Student: The target is the Hint domain protein from Wenxinia marina: MFPDRATRCAAAAAVTALVPCGLMPDTLIDTAEGWRPASALVRGTEVHTVDGGLRSVAAVRQLAGPGDAIRIPGGSFGADDETWLSPGQMILLDTGAAMGRLNVPVALVRAGHLVGHRGVRRGRAPSDLLFQPVLQEEEVLFASTGLRLFAPGQTTDLEPQSYPVLTHEELREVLR

The starting minibinder is: MLDIRKASYKSVIRYFVRNPEKMPDDDEFYDALMEFRREAVARGEARDNFLSKEQLRALIEAARQ

Backbone model:
């Protein structure tokens, strides 16, 4: 709960509709039934979460993609192989106490803000479709490449965020 | 009342932000929470890629500010 960062709370609530987010169809998600592509997730699929063990998918939104995507190469940000993300997709990063004035050990960052760091680049999206699993509360899921992927809750506008979200400038400080 | 067998990180953070006088002074609570999570991992009910007790404590403190 980060209520004294009102800019983050208000921006998160206002921005979720403006920046496309969601998973590429082929993104393998860790479920109770093993790795499953995002396109195979349905209501009732049980997914592993960082925060709460297994949680049930409440809905899956199918979205048109923006035509471009963010490529995170293997060896960067904890991924062991390349991962393509929509530009608005958030991932959970370990930020460490040694990062100074942010004083948070983990944070969410938008994939689009990683471009230019550690080989991350923008490119042509591998799919025109995105699949966004929605849970009862916001969660962080596991991709088969080791990235930890944010998934929204049904009532996100009514509940505080679970993790701080870094601005682009804060992210540059963490990555310096 | 916080049930450590079912506690998520968000529920722990929410609980101690709302009840700061109940923050543990020592590691007993955190060690119990981590032990339960390790047991859940052994049963295949959770993954072992989770916050350390130091990270969780720091996140609670950041959320209270």
């Amino acid at each position: 709960m980060f209520p004294d960062r009102a800019t983050r709370c208000a921006a998160a609530a206002a921005v979720t509709a403006l920046v496309p987010c969601g998973l590429m169809p082929d993104t393998l998600i860790d479920t109770a039934e093993g790795w499953r592509p995002a396109s195979a997730l349905v209501r009732g699929t049980e997914v592993h979460t960082v925060d709460g063990g297994l949680r049930s998918v409440a809905a899956v939104r199918q979205l048109a993609g923006p035509g471009d995507a963010i490529r995170i190469p293997g060896g960067s940000f904890g991924a062991d192989d390349e991962t393509w993300l929509s530009p608005g997709q958030m991932i959970l990063l370990d930020t460490g106490a040694a990062m100074g004035r942010l004083n948070v050990p983990v944070a969410l960052v938008r994939a689009g803000h990683l471009v230019g760091h550690r080989g991350v680049r923008r490119g042509r999206a591998p799919s025109d479709l995105l699949f966004q699993p929605v849970l009862q509360e916001e969660e962080v899921l596991f991709a088969s490449t080791g990235l930890r992927l944010f998934a929204p809750g049904q009532t996100t506008d009514l509940e505080p965020q679970s993790y701080p979200v870094l601005t682009h400038e804060e992210l540059r400080e963490v990555l310096r | 009342m916080l049930d450590i067998r079912k506690a998520s990180y968000k529920s722990v953070i929410r609980y101690f932000v709302r009840n700061p006088e109940k923050m543990p002074d020592d590691d007993e609570f955190y060690d119990a929470l981590m032990e339960f999570r390790r047991e859940a991992v052994a049963r295949g009910e959770a993954r072992d890629n989770f916050l350390s007790k130091e990270q969780l404590r720091a996140l609670i403190e950041a959320a209270r500010q």

All structures and binding effects here are computed estimates, untested by experiment.

The first candidate changes binder S to T at position 8 and D to N at position 48. S8 grazes target D51 and R55, while D48 has no steady contact. Is this likely to hurt the interaction?

Tutor: Yes, it likely does, so the starting design stays. The candidate cannot be placed reliably on the target, leaving it unclear whether the added methyl or the lost charge matters.

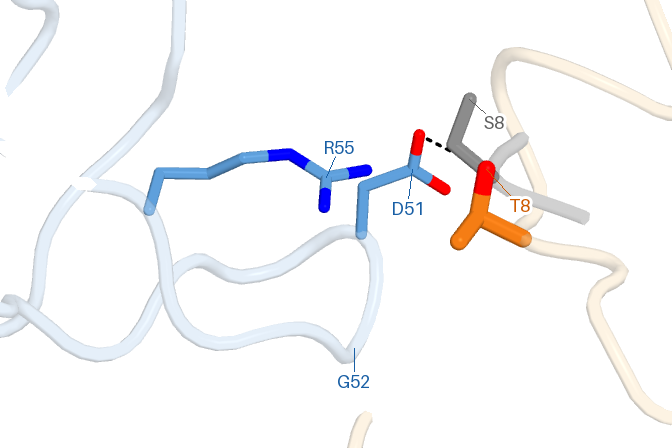
S to T at position 8 near target D51, G52 and R55, with the old side chain gray, the new one orange and target residues blue. Each close-up shows one of several predicted models, with close polar atoms joined by dashes; the text goes by what most predictions agree on, which may be fewer bonds.

Student: Binder A46 brushes target H48 and G53, and A58 rests on target P105. Do A to L at position 46 and A to V at position 58 undermine the design?

Tutor: No, predicted binding improves, and both carry forward. L46 skims target D51, G52 and G53, while V58 stays on P105. Binder R37 gains a salt bridge to target D51, and binder F50 now meets target V50 and V106. The larger nonpolar side chains may seat the binder better, though neither is tested alone.

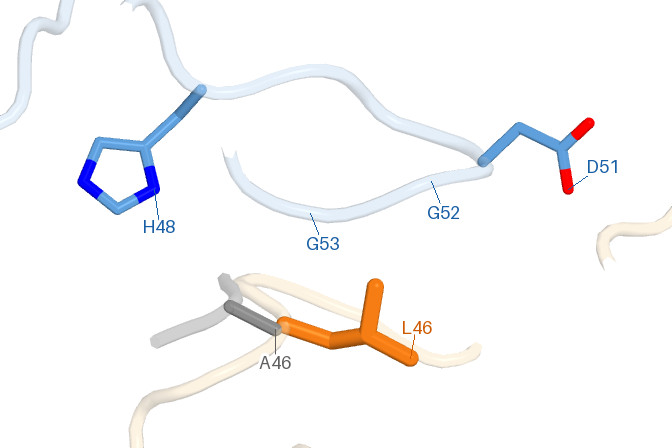
A to L at position 46 beside target H48, D51, G52 and G53.

Student: Next come I to T at position 13, R to T at position 37 and D to L at position 48. I13 grazes target S162, D48 grazes target V50, and R37, in helix 2, holds target D51 by backbone hydrogen bond and salt bridge. Is binding left intact?

Tutor: No, predicted binding falls sharply, with no dependable bound arrangement. Short, neutral threonine cannot replace arginine's salt bridge, which is one plausible cause among the three mutations.

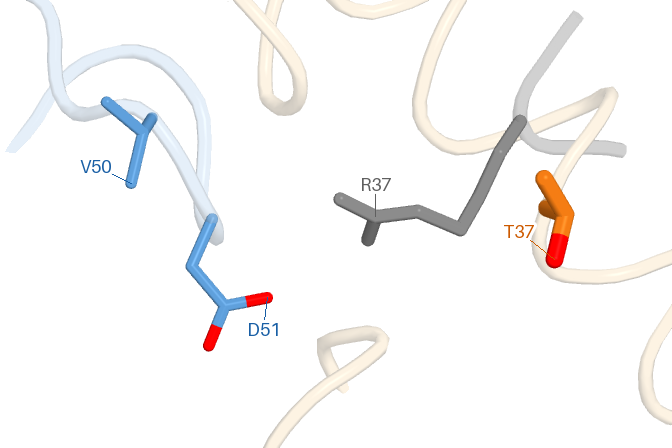
R to T at position 37, overlaid on the earlier pose, with target V50 and D51.

Student: Take R to Y at position 37, L to F at position 46 and F to Y at position 50. R37 grips target D51, L46 skims that loop, and F50 lies against target V50, D51, V106 and Y163. True or false: this outperforms the best design so far.

Tutor: False, it is predicted to do much worse, and its placement is uncertain. Losing R37's charge could contribute, as could crowding by the new ring and hydroxyl groups.

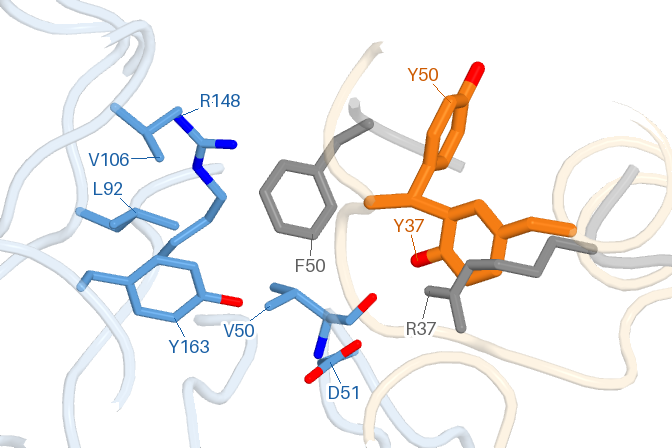
F to Y at position 50 and R to Y at position 37, overlaid on the earlier pose, near target V50, D51, V106 and Y163.

Student: What do F to Y at position 50 and V to I at position 58 do to the complex? F50 occupies that largely nonpolar patch, and V58, in helix 3, rests on target P105.

Tutor: They weaken it greatly in the prediction, and no clear pose emerges. Burying a hydroxyl without a partner is costly, which could explain both Y50 results, but the bulkier I58 may contribute.

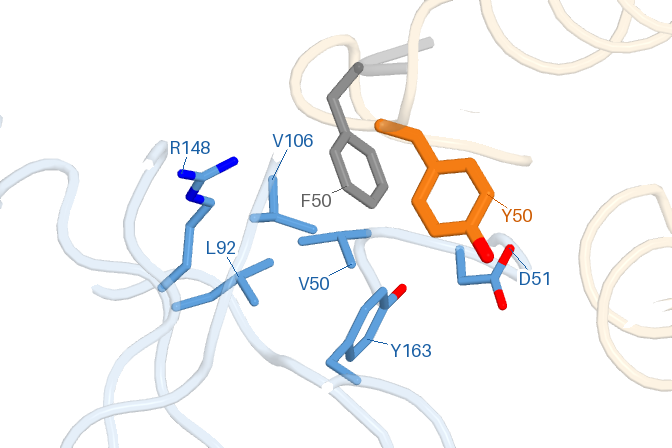
F to Y at position 50, overlaid on the earlier pose, amid target V50, L92, V106 and Y163.

Student: Briefly, how do R to Y at position 37 and R to S at position 47 change binding? R37 pairs with target D51. R47, in a loop, forms a salt bridge with target D30, hydrogen bonds to H48 and leans on H48 and F142.

Tutor: They severely erode predicted binding, leaving the pose unresolved. Both arginines face acidic partners, so the loss of those charge pairs is a likely reason.

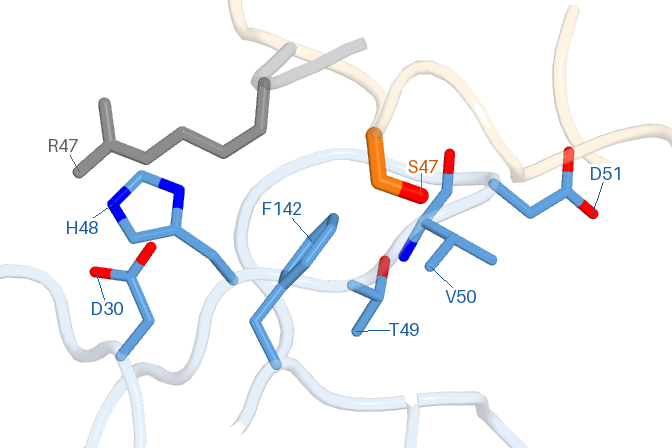
R to S at position 47, overlaid on the earlier pose, near target D30, H48 and F142.

Student: Are R to K at position 47 and R to L at position 64 likely to hurt? R47 engages target D30, H48 and F142, while R64 has no lasting contact.

Tutor: Yes, the predicted loss is large, with no trustworthy placement. Lysine keeps the charge but lacks arginine's flat guanidinium group, which may be needed to hydrogen bond and lie against rings at once.

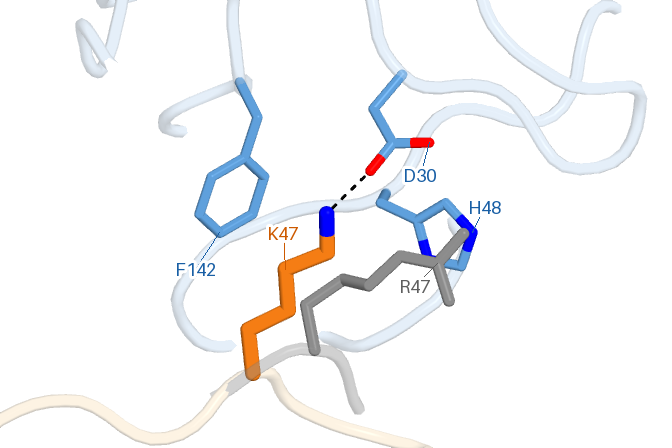
R to K at position 47 beside target D30, H48 and F142.

Student: Does R to K at position 47 with R to H at position 14 undermine the best design so far? R47 has those same partners, and R14, in helix 1, forms a salt bridge with target E137.

Tutor: Yes, heavily, by prediction, and the pose is again uncertain. A second loss with K47 strengthens the suspicion, although mostly neutral histidine would probably also give up the E137 bridge.

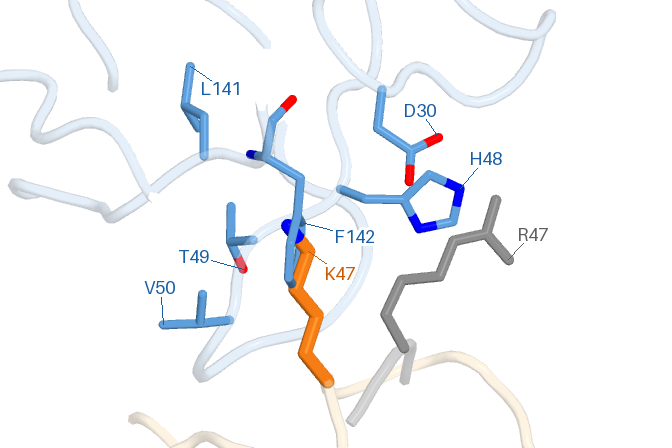
R to K at position 47, overlaid on the earlier pose, near target D30, H48 and F142.

Student: Do S to T at position 8, R to E at position 18 and Q to E at position 55 leave binding intact? S8 sits against target D51, R18 has no steady partner, and Q55 lies on target P105.

Tutor: Yes, and predicted binding improves greatly, so all three carry forward. T8 still meets D51, E55 still meets P105, and E18 stays free, so the contacts don't explain the gain. T8 is evidently acceptable here, which casts suspicion on N48 in the first candidate.

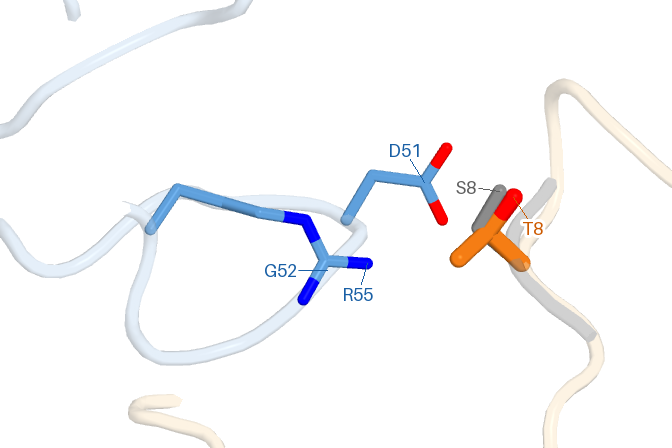
S to T at position 8 beside target D51, G52 and R55.

Student: True or false: L to I at position 2 with D to N at position 48 beats the best design so far. L2 makes no stable contact, and D48 only brushes target V50.

Tutor: False, it is predicted to fall far behind, without a reliable pose. Every candidate replacing D48 has lost. Perhaps the aspartate shapes the loop carrying binder R47 and F50, but its contacts give no explanation.

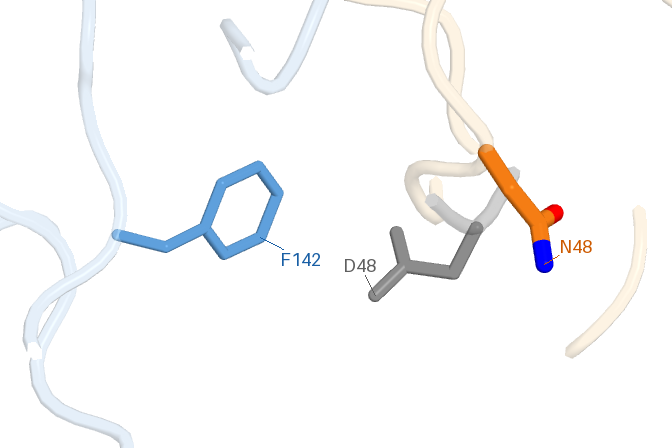
D to N at position 48, overlaid on the earlier pose, near target F142.

Student: What do R to M at position 14, E to W at position 45 and F to V at position 50 do? R14 pairs with target E137, E45 grazes target G53 and L54, and F50 covers the V50 and Y163 patch.

Tutor: The modeled complex weakens greatly and has no settled arrangement. Valine may underfill a space that tyrosine also seems to suit poorly, though the lost salt bridge or bulky tryptophan could be responsible.

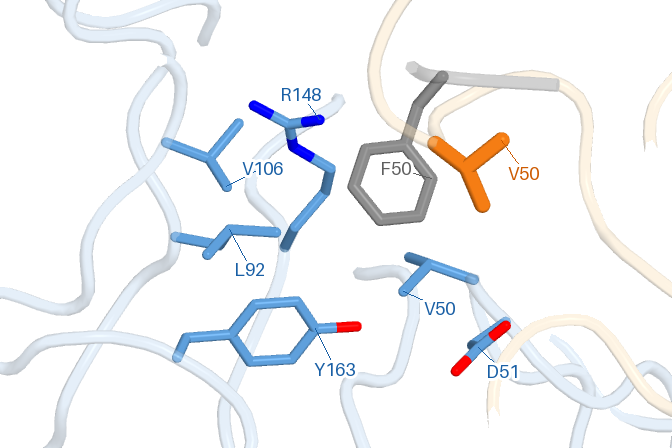
F to V at position 50, overlaid on the earlier pose, amid target V50, L92, V106 and Y163.

Student: How do I to P at position 4 and F to A at position 36 change binding? Neither old residue steadily touches the target.

Tutor: They boost predicted binding, and both are kept. The new residues also stay off the target, but binder L51 gains contact with target P105 while binder F50 loses target V106. Any benefit is presumably indirect, through the binder's shape.

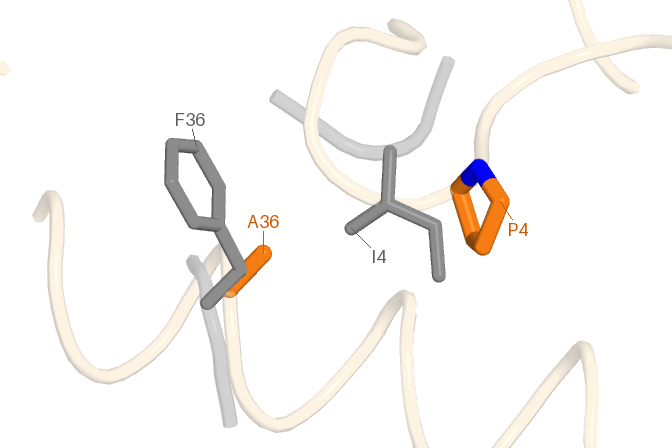
I to P at position 4 and F to A at position 36, with no target residue close enough to draw.

Student: Are Y to H at position 9 and E to K at position 55 likely to hurt? Y9 lies against target D51 and hydrogen bonds to it through the backbone, while E55 rests on target P105.

Tutor: Yes, the expected loss is large, and the binder cannot be placed with confidence. Histidine could keep a backbone bond, so its smaller ring or the charge reversal at 55 seems a likelier cause.

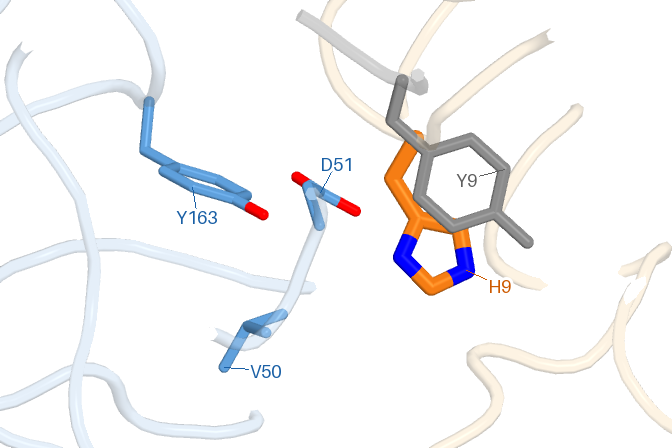
Y to H at position 9 near target V50, D51 and Y163.

Student: Do R to Y at position 47 and V to Y at position 58 undermine the design? R47 engages target D30, H48 and F142, and V58 now touches target N103 and P105.

Tutor: Yes, predicted binding is much poorer. Y47 hydrogen bonds to D30 and H48 and still meets F142, but cannot form the salt bridge. Y58 bonds to the target's N103 backbone and touches V104, leaving P105. Binder K10 trades its bond to target E138's backbone for a salt bridge with D51. The new bonds apparently do not repay what is lost.

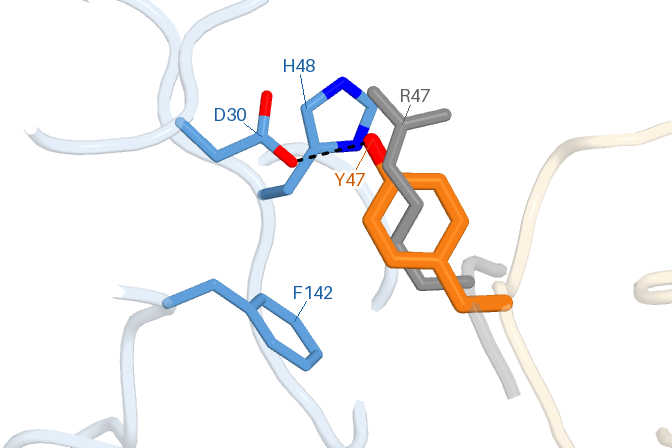
R to Y at position 47 beside target D30, H48 and F142.

Student: Do R to G at position 47 and E to D at position 55 leave binding intact? R47 holds target D30, H48 and F142, and E55 lies on target P105.

Tutor: No, predicted binding drops steeply, with no credible pose. Glycine removes the whole side chain and may loosen the loop. Aspartate keeps the charge at 55 but may be too short for P105.

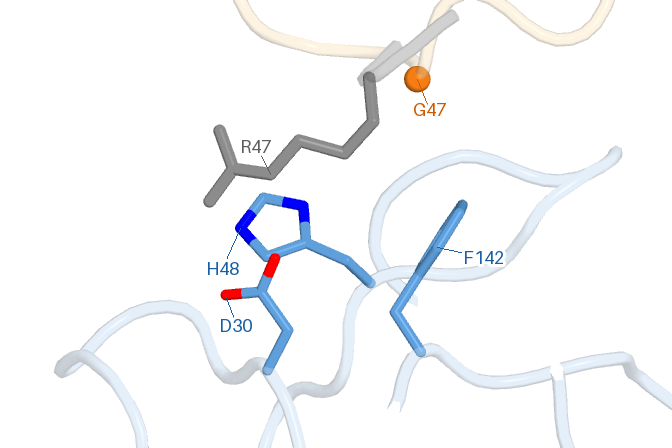
R to G at position 47 near target D30, H48 and F142.

Student: Which design is best overall, and what does this target want?

Tutor: The best carries P4, T8, E18, A36, L46, E55 and V58. It is predicted to bind far better than the start, with a confidently modeled interface: MLDPRKATYKSVIRYFVENPEKMPDDDEFYDALMEARREAVARGELRDNFLSKEELRVLIEAARQ

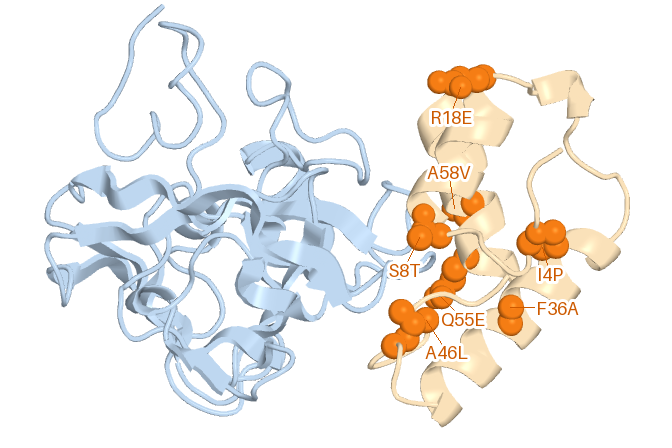
The final complex, with the target pale blue, the binder pale orange and side chains differing from the start as orange spheres.

Tutor: The predictions favor positive side chains facing the target's acids: binder K10 at E139, R37 at D51 and R47 at D30, where it also meets H48 and F142. Binder T8, Y9 and K10 further surround target D51. Nonpolar contact comes from binder F50 against target V50 and Y163, and from binder L51, V58 and L59 around target P105, joined by E55.

They disfavor replacing R37, R47 or D48, even conservatively at 47 and 48, as well as tyrosine or valine at 50, anything larger than valine at 58, and lysine or aspartate at 55. Since mutations always come in groups, each individual preference remains an inference.